# Fitting a minibinder to a RhuM family protein

The surface we are looking at belongs to a RhuM family protein from Bacteroidota. It is mostly helical, with exposed hydrophobic side chains, a few glutamates and an adjoining loop, and a 92-residue minibinder lies across it. Every structure and outcome here is a computational prediction, judged at the interface, and none is a measurement.

Target sequence: NKLLWAISQNTAAELVYRRVDASLPLLGMKSYDKPKAKSVTKQEVSIAKNYLDENEIKLLGLLVEQYLAFAETMAQQQTPMYMKDWIARLDGILQLNGRELLTHAGKISHDSALKKSSAEFEKYKLKQAAIEKEQSLKEIEEDIKRLKK

Starting binder: GKLSKEEFIKELKKGFAEYIKAKKEADGDPDALTGEEILAKIDPDKLEYMFDRLFHIYELATENLSDDEDPSKGPWAMESYVFFFSLWVEVN

Here is the predicted structure of the unmutated complex.
């Protein structure tokens, strides 16, 4: 959650809850990178990073690269590092980049986010089925016109 | 002693899978992707690159470790590399 909060001012659950929307293309997922031919799965709709926009994803990647470079530096220097040190230094890197730290659990539970993403997914499936049925009927209608001419 | 590259990657994947399993359990979400399913969705070339990168960090960190020392105890334990990996997986 710390990285997602630093980028978007949302926890993972908050990203899913606040941004999932069956009326939007791909349920509002902006960084979803699957080939168009593959359908959206229920599991994908519950993944917070899929709702980050292009700028947020780019910044997140840059922050992770900074952290990994820091880790390599500590290894090169033979600095003894324990898990508690890695957590503390993540906060430091986020602050160095002017990002606010997450200080609480967030306002949205995982269960609430899962319930909403599931509900929006079902709405989306129904809309996609209706669109496909309408397109099929239009193709049949066009085929009938060609046969009559 | 020190792990080979293949042993390091195996332990990294194992640790990541355990982390994800614990997270699924804590969230009460049995339908969430497993660690293996998450990794299967990542570009294999990117995944191999990250394995190489993390192993390089491991080699640097354990360069002065004697054959008698257990790297699983003390600084730079496997949980550190699982943590780095989990951060990277978040963006990929």
């Amino acid at each position: 959650n710390k990285l997602l909060w630093a980028i978007s001012q949302n926890t993972a659950a908050e990203l899913v809850y606040r941004r999932v929307d069956a009326s939007l293309p791909l349920l509002g997922m902006k960084s979803y990178d699957k080939p168009k031919a593959k359908s959206v799965t229920k599991q994908e709709v519950s993944i917070a990073k899929n709702y980050l926009d292009e700028n947020e994803i780019k910044l997140l990647g840059l922050l992770v690269e900074q952290y990994l470079a820091f880790a390599e530096t500590m290894a090169q220097q033979q600095t003894p590092m324990y898990m508690k040190d890695w957590i503390a230094r993540l906060d430091g890197i986020l602050q160095l980049n002017g990002r606010e730290l997450l200080t609480h659990a967030g306002k949205i539970s995982h269960d609430s986010a899962l319930k909403k993403s599931s509900a929006e997914f079902e709405k989306y499936k129904l809309k996609q089925a209706a669109i496909e049925k309408e397109q099929s009927l239009k193709e049949i209608e066009e085929d009938i016109k060609r046969l009559k001419k | 002693g020190k792990l080979s590259k293949e042993e390091f990657i195996k332990e990294l994947k194992k640790g990541f899978a355990e982390y994800i399993k614990a997270k699924k359990e804590a969230d009460g979400d049995p339908d969430a992707l497993t660690g293996e399913e998450i990794l299967a969705k990542i570009d294999p070339d990117k995944l191999e690159y990250m394995f190489d990168r993390l192993f390089h960090i491991y080699e640097l960190a354990t360069e002065n470790l004697s054959d008698d020392e257990d790297p699983s105890k003390g600084p730079w334990a496997m949980e550190s590399y699982v943590f780095f990996f989990s951060l990277w997986v978040e963006v990929n």

Each step mutates the parent sequence, meaning the best binder so far.

## Helix 3 and the surrounding loops

We begin with aspartate 31 to tyrosine, arginine 53 to valine, alanine 61 to proline and serine 80 to lysine, which seem to leave predicted affinity far lower. No reliable pose emerges. In the parent, Arg53 forms a salt bridge with the target's Glu65, and Ser80 hydrogen-bonds to its Trp86. Valine cannot make that bridge, and proline may disturb helix 3, but we cannot single out a cause.

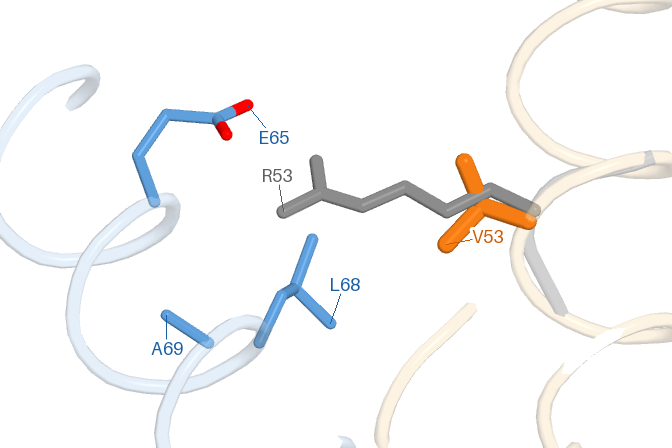
Arginine 53 to valine, laid onto the parent's pose near Glu65, Leu68 and Ala69, with the old side chain gray, the new one orange and target residues blue. These views use one predicted model apiece and draw its polar contacts as dashes; the text goes by what most predictions agree on, which may be fewer bonds.

Carrying aspartate 27 to asparagine, arginine 53 to glutamate, leucine 60 to lysine and glutamate 63 to asparagine, the binder has a much weaker modelled interaction. Lys60 gains a salt bridge to the target's Glu72, but Glu53 loses the one to Glu65 and brings its own negative charge near Glu72. That reversal plausibly outweighs the gain.

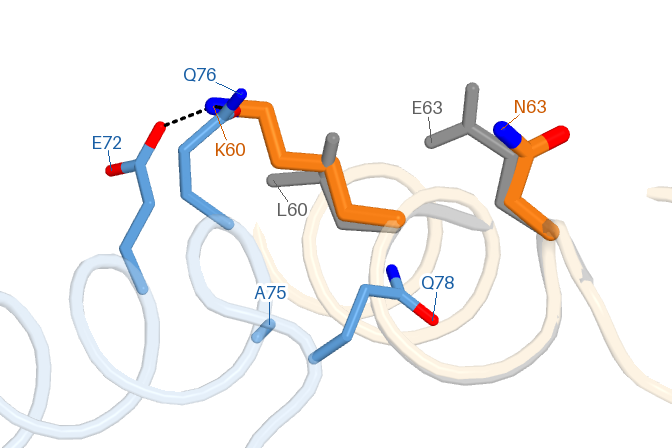
Leucine 60 to lysine and glutamate 63 to asparagine, with the target's Glu72, Ala75, Gln76 and Gln78.

With aspartate 31 to glycine, the complex is predicted to form about as readily. Either residue only grazes the target's Gln43, so this loop side chain appears dispensable. We keep the parent.

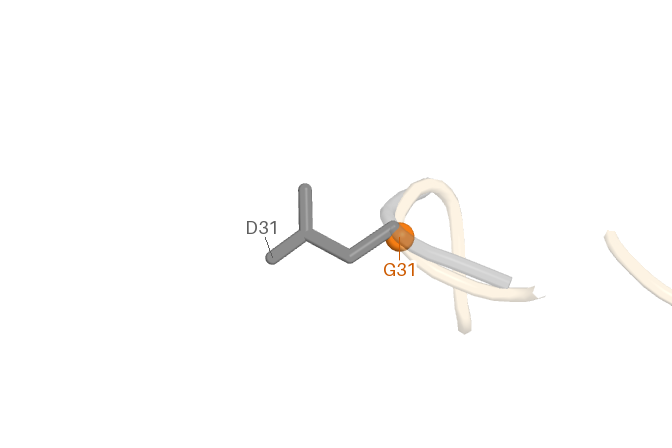
Aspartate 31 to glycine, with no target residue close enough to draw.

## Helix 4 and its neighbours

It would seem that glutamate 90 to tryptophan leaves computed affinity far lower. The glutamate hardly reaches the target, whereas the ring rests on its Leu3, Leu4 and Leu60. Yet the binder's Leu87, Val89 and Val91 each lose a contact, suggesting that the bulk displaces its neighbours.

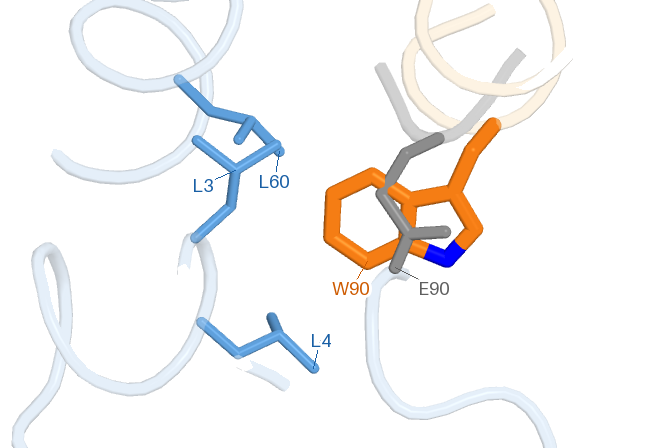
Glutamate 90 to tryptophan, beside the target's Leu3, Leu4 and Leu60.

Carrying serine 80 to glutamate and phenylalanine 84 to arginine, the binder is expected to bind far more weakly, and has no dependable pose. The parent's Phe84 nestles among the target's Tyr67, Leu68, Ala71 and Trp86, with Ser80 also against Trp86. Burying charges in this hydrophobic patch is probably costly.

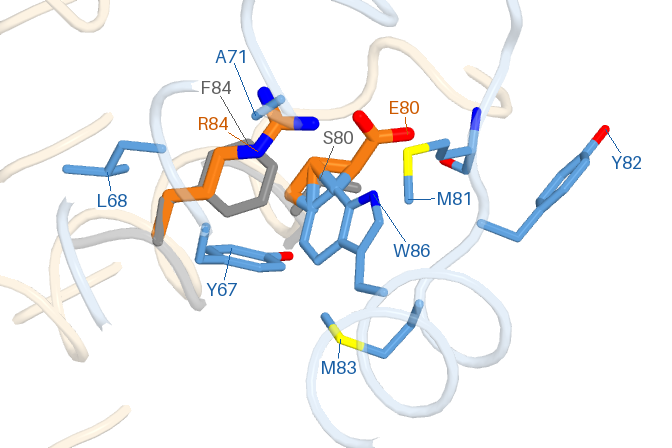
Serine 80 to glutamate and phenylalanine 84 to arginine, with target residues including Tyr67, Leu68, Ala71 and Trp86.

Upon arginine 53 to leucine and alanine 61 to threonine, the modelled complex forms less readily. Thr61 settles against the target's Ala75, but Leu53 gives up the Glu65 salt bridge and merely brushes Leu68. Hydrophobic character seems a poor substitute for arginine's reach and charge.

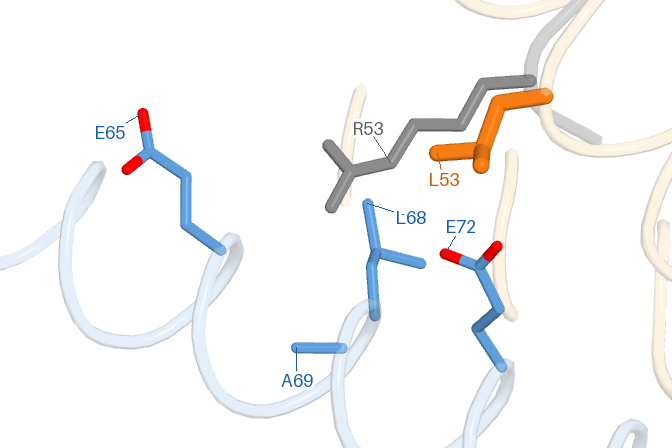
Arginine 53 to leucine, near the target's Glu65, Leu68, Ala69 and Glu72.

Phenylalanine 83 to histidine appears to leave predicted affinity higher. The new ring still lies against the target's Tyr67 and Met83, and adds a hydrogen bond to Tyr67. That bond may be what pays for lost packing on Trp86 and a lost salt bridge between the binder's Lys41 and the target's Glu44. This becomes our parent sequence.

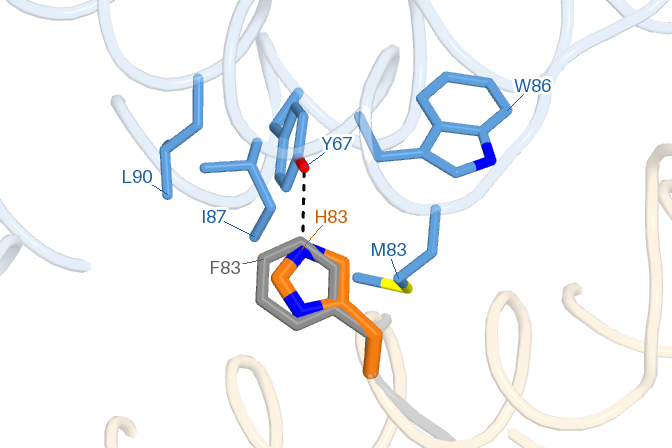
Phenylalanine 83 to histidine, with target residues including Tyr67, Met83 and Trp86.

## The loop leading into helix 4

Carrying proline 75 to leucine, tryptophan 76 to valine, serine 80 to phenylalanine and leucine 87 to tryptophan, the binder makes a far weaker predicted interaction. The parent's Trp76 touches the target's Met74, Ala75, Met81 and Trp86, and hydrogen-bonds to the backbone of Thr79 and Met81. Val76 holds no steady contact. The larger residues at 80 and 87 find extra packing, but the binder's His83 loses Tyr67.

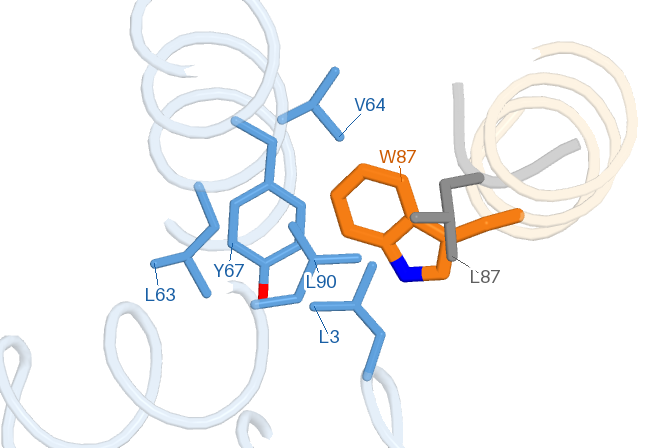
Leucine 87 to tryptophan, with target residues including Leu3, Val64 and Tyr67.

With tryptophan 76 to valine and valine 89 to tyrosine, the complex is computed to form far less readily. Position 89 scarcely meets the target either way. Val76 retains only the target's Trp86, and the binder's Pro75 slips off Met81 and Tyr82, so the tryptophan likely anchors this loop.

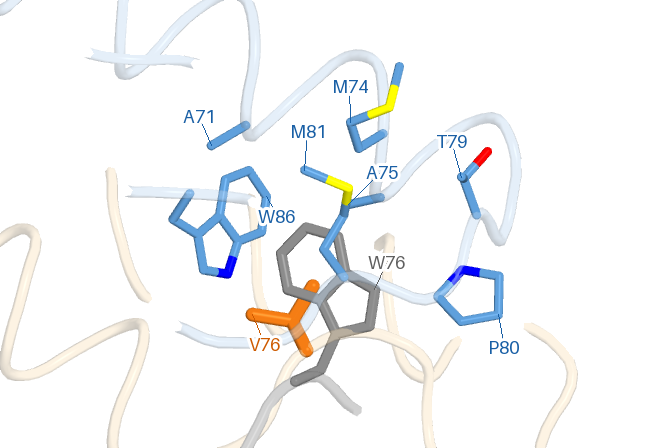
Tryptophan 76 to valine, with target residues including Met74, Ala75, Met81 and Trp86.

## The hydrophobic face and its rim

It would seem that leucine 33 to alanine, arginine 53 to valine, leucine 87 to phenylalanine and valine 91 to leucine leave predicted affinity far lower. There is no trustworthy pose to inspect. Arg53 is again gone, but the other mutations also alter residues that touch the target, at Gln43, Tyr67 and Val64 respectively.

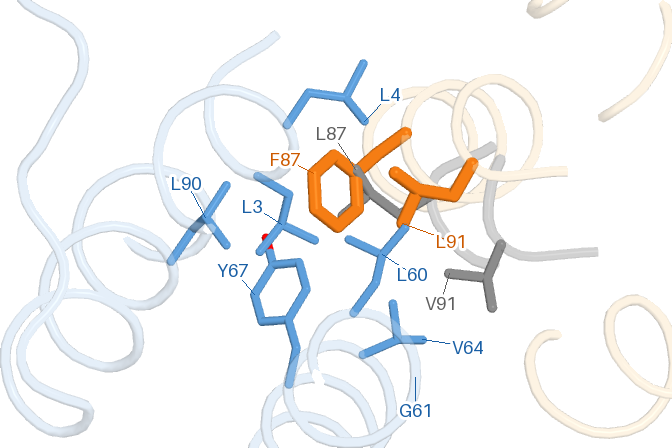
Leucine 87 to phenylalanine and valine 91 to leucine, with target residues including Leu3, Leu60, Val64 and Tyr67.

Carrying leucine 33 to phenylalanine and phenylalanine 84 to leucine, the binder forms a stronger modelled interaction. Phe33 keeps the target's Gln43 and reaches Ile47, while Leu84 preserves the phenylalanine's partners. The binder's Ser80 and His83 regain packing on Trp86, and its Asp31 makes a backbone hydrogen bond with Gln43. Either mutation could be responsible, and both go forward.

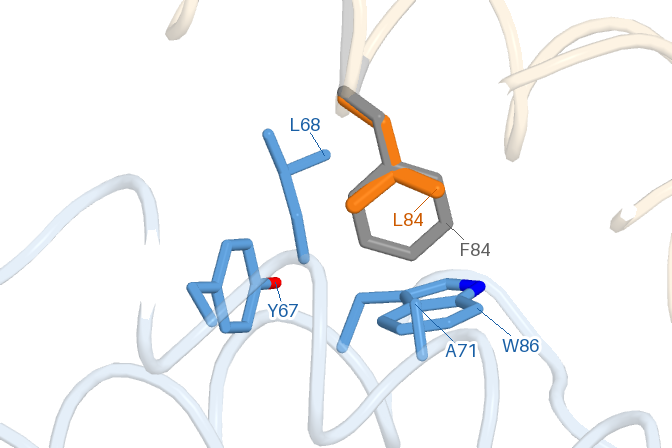
Phenylalanine 84 to leucine, among the target's Tyr67, Leu68, Ala71 and Trp86.

Upon glycine 74 to aspartate, leucine 87 to phenylalanine, glutamate 90 to histidine and asparagine 92 to valine, the predicted complex forms less readily. Phe87 adds the target's Leu90, while His90 loses the glutamate's contact with Leu4. Little else shifts, and the contacts do not explain the decline.

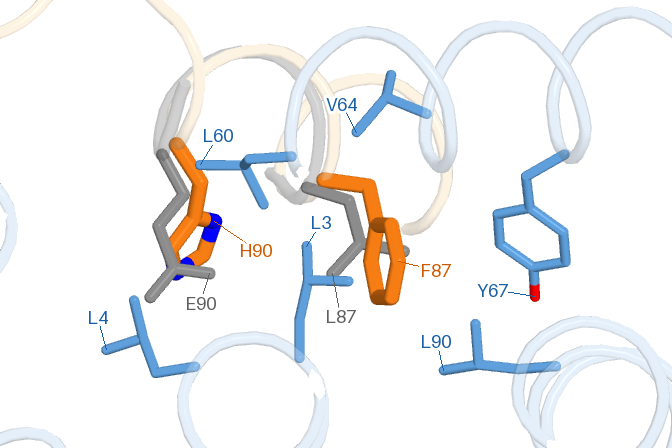
Leucine 87 to phenylalanine and glutamate 90 to histidine, with target residues including Leu3, Leu4, Tyr67 and Leu90.

Aspartate 31 to glycine, serine 80 to threonine, leucine 87 to arginine and valine 91 to alanine appear to leave computed affinity higher. Thr80 keeps the hydrogen bond to the target's Trp86, and Arg87 still lies along Leu3 and Tyr67. Gly31 gives up the bond to Gln43, and Ala91 loses Gly61, but the binder's Trp88 now meets Val64 and Leu68. Perhaps helix 4 seats better. All four mutations enter the parent sequence.

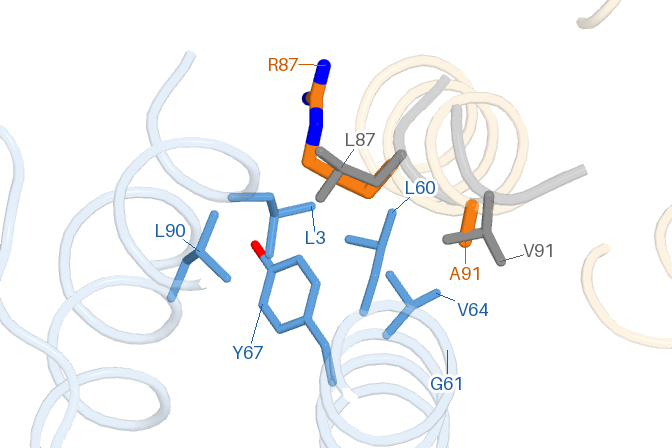
Leucine 87 to arginine and valine 91 to alanine, with target residues including Leu3, Leu60, Val64 and Tyr67.

## Helix 3 and the loop that follows

Carrying arginine 53 to methionine and asparagine 64 to threonine, the binder is predicted to interact far more weakly, with no convincing pose. Methionine offers length but no charge for the target's Glu65, and the shorter threonine may miss Asn64's hydrogen bond to the target's Gln78.

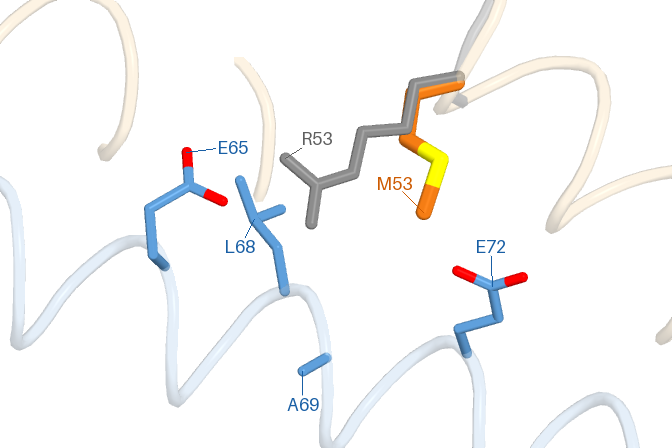
Arginine 53 to methionine, laid onto the parent's pose near the target's Glu65, Leu68, Ala69 and Glu72.

With glycine 74 to methionine, the modelled complex forms about as readily. Both residues only skim the target's Tyr82, and although the binder's His56 loses its hydrogen bond to Glu72, the net effect is negligible. The parent stands.

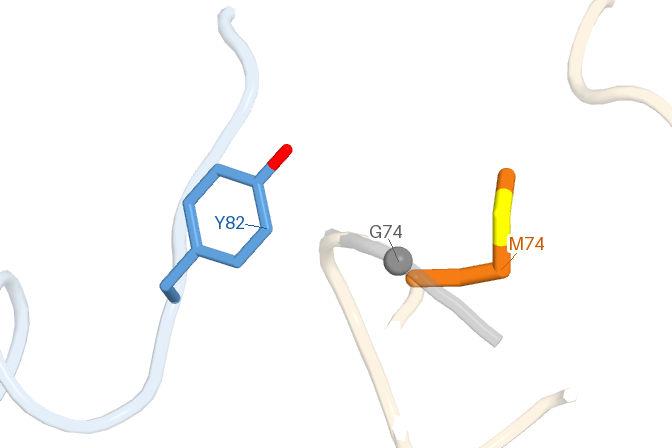
Glycine 74 to methionine, beside the target's Tyr82.

## What the surface asks for

The best design carries Gly31, Phe33, Thr80, His83, Leu84, Arg87 and Ala91. It has a confidently modelled interface and is predicted to bind far better than the start.

Final binder: GKLSKEEFIKELKKGFAEYIKAKKEADGDPGAFTGEEILAKIDPDKLEYMFDRLFHIYELATENLSDDEDPSKGPWAMETYVHLFSRWVEAN

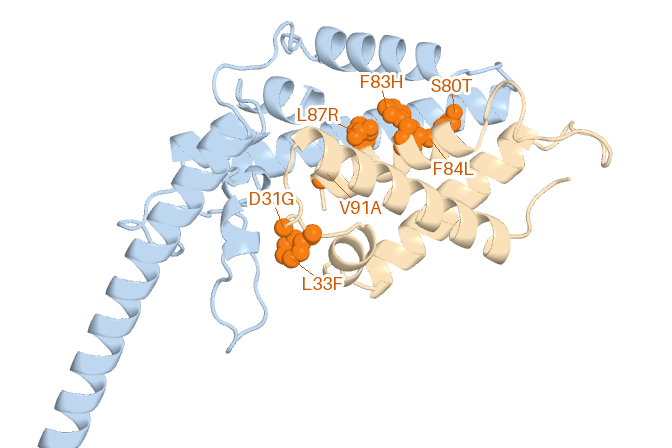
The final complex, with the target pale blue, the binder pale orange and side chains that differ from the start as orange spheres.

The predictions favor a binder that keeps Trp76 against the target's loop around Met81, and Arg53 paired with the target's Glu65. Every variant replacing either fares worse, though always alongside other mutations.

On helix 4, they favor a small hydroxyl residue at 80 for the target's Trp86, histidine at 83 for its Tyr67, and a hydrophobic residue at 84. Of the retained mutations, only the histidine shows its benefit alone. Phe33, Arg87 and Ala91 suit the rim in the combinations tried, while positions 31 and 74 seem to contribute little.

They disfavor charges at 80 and 84 together, and tryptophan at 90, where new contacts come at the expense of neighbouring ones.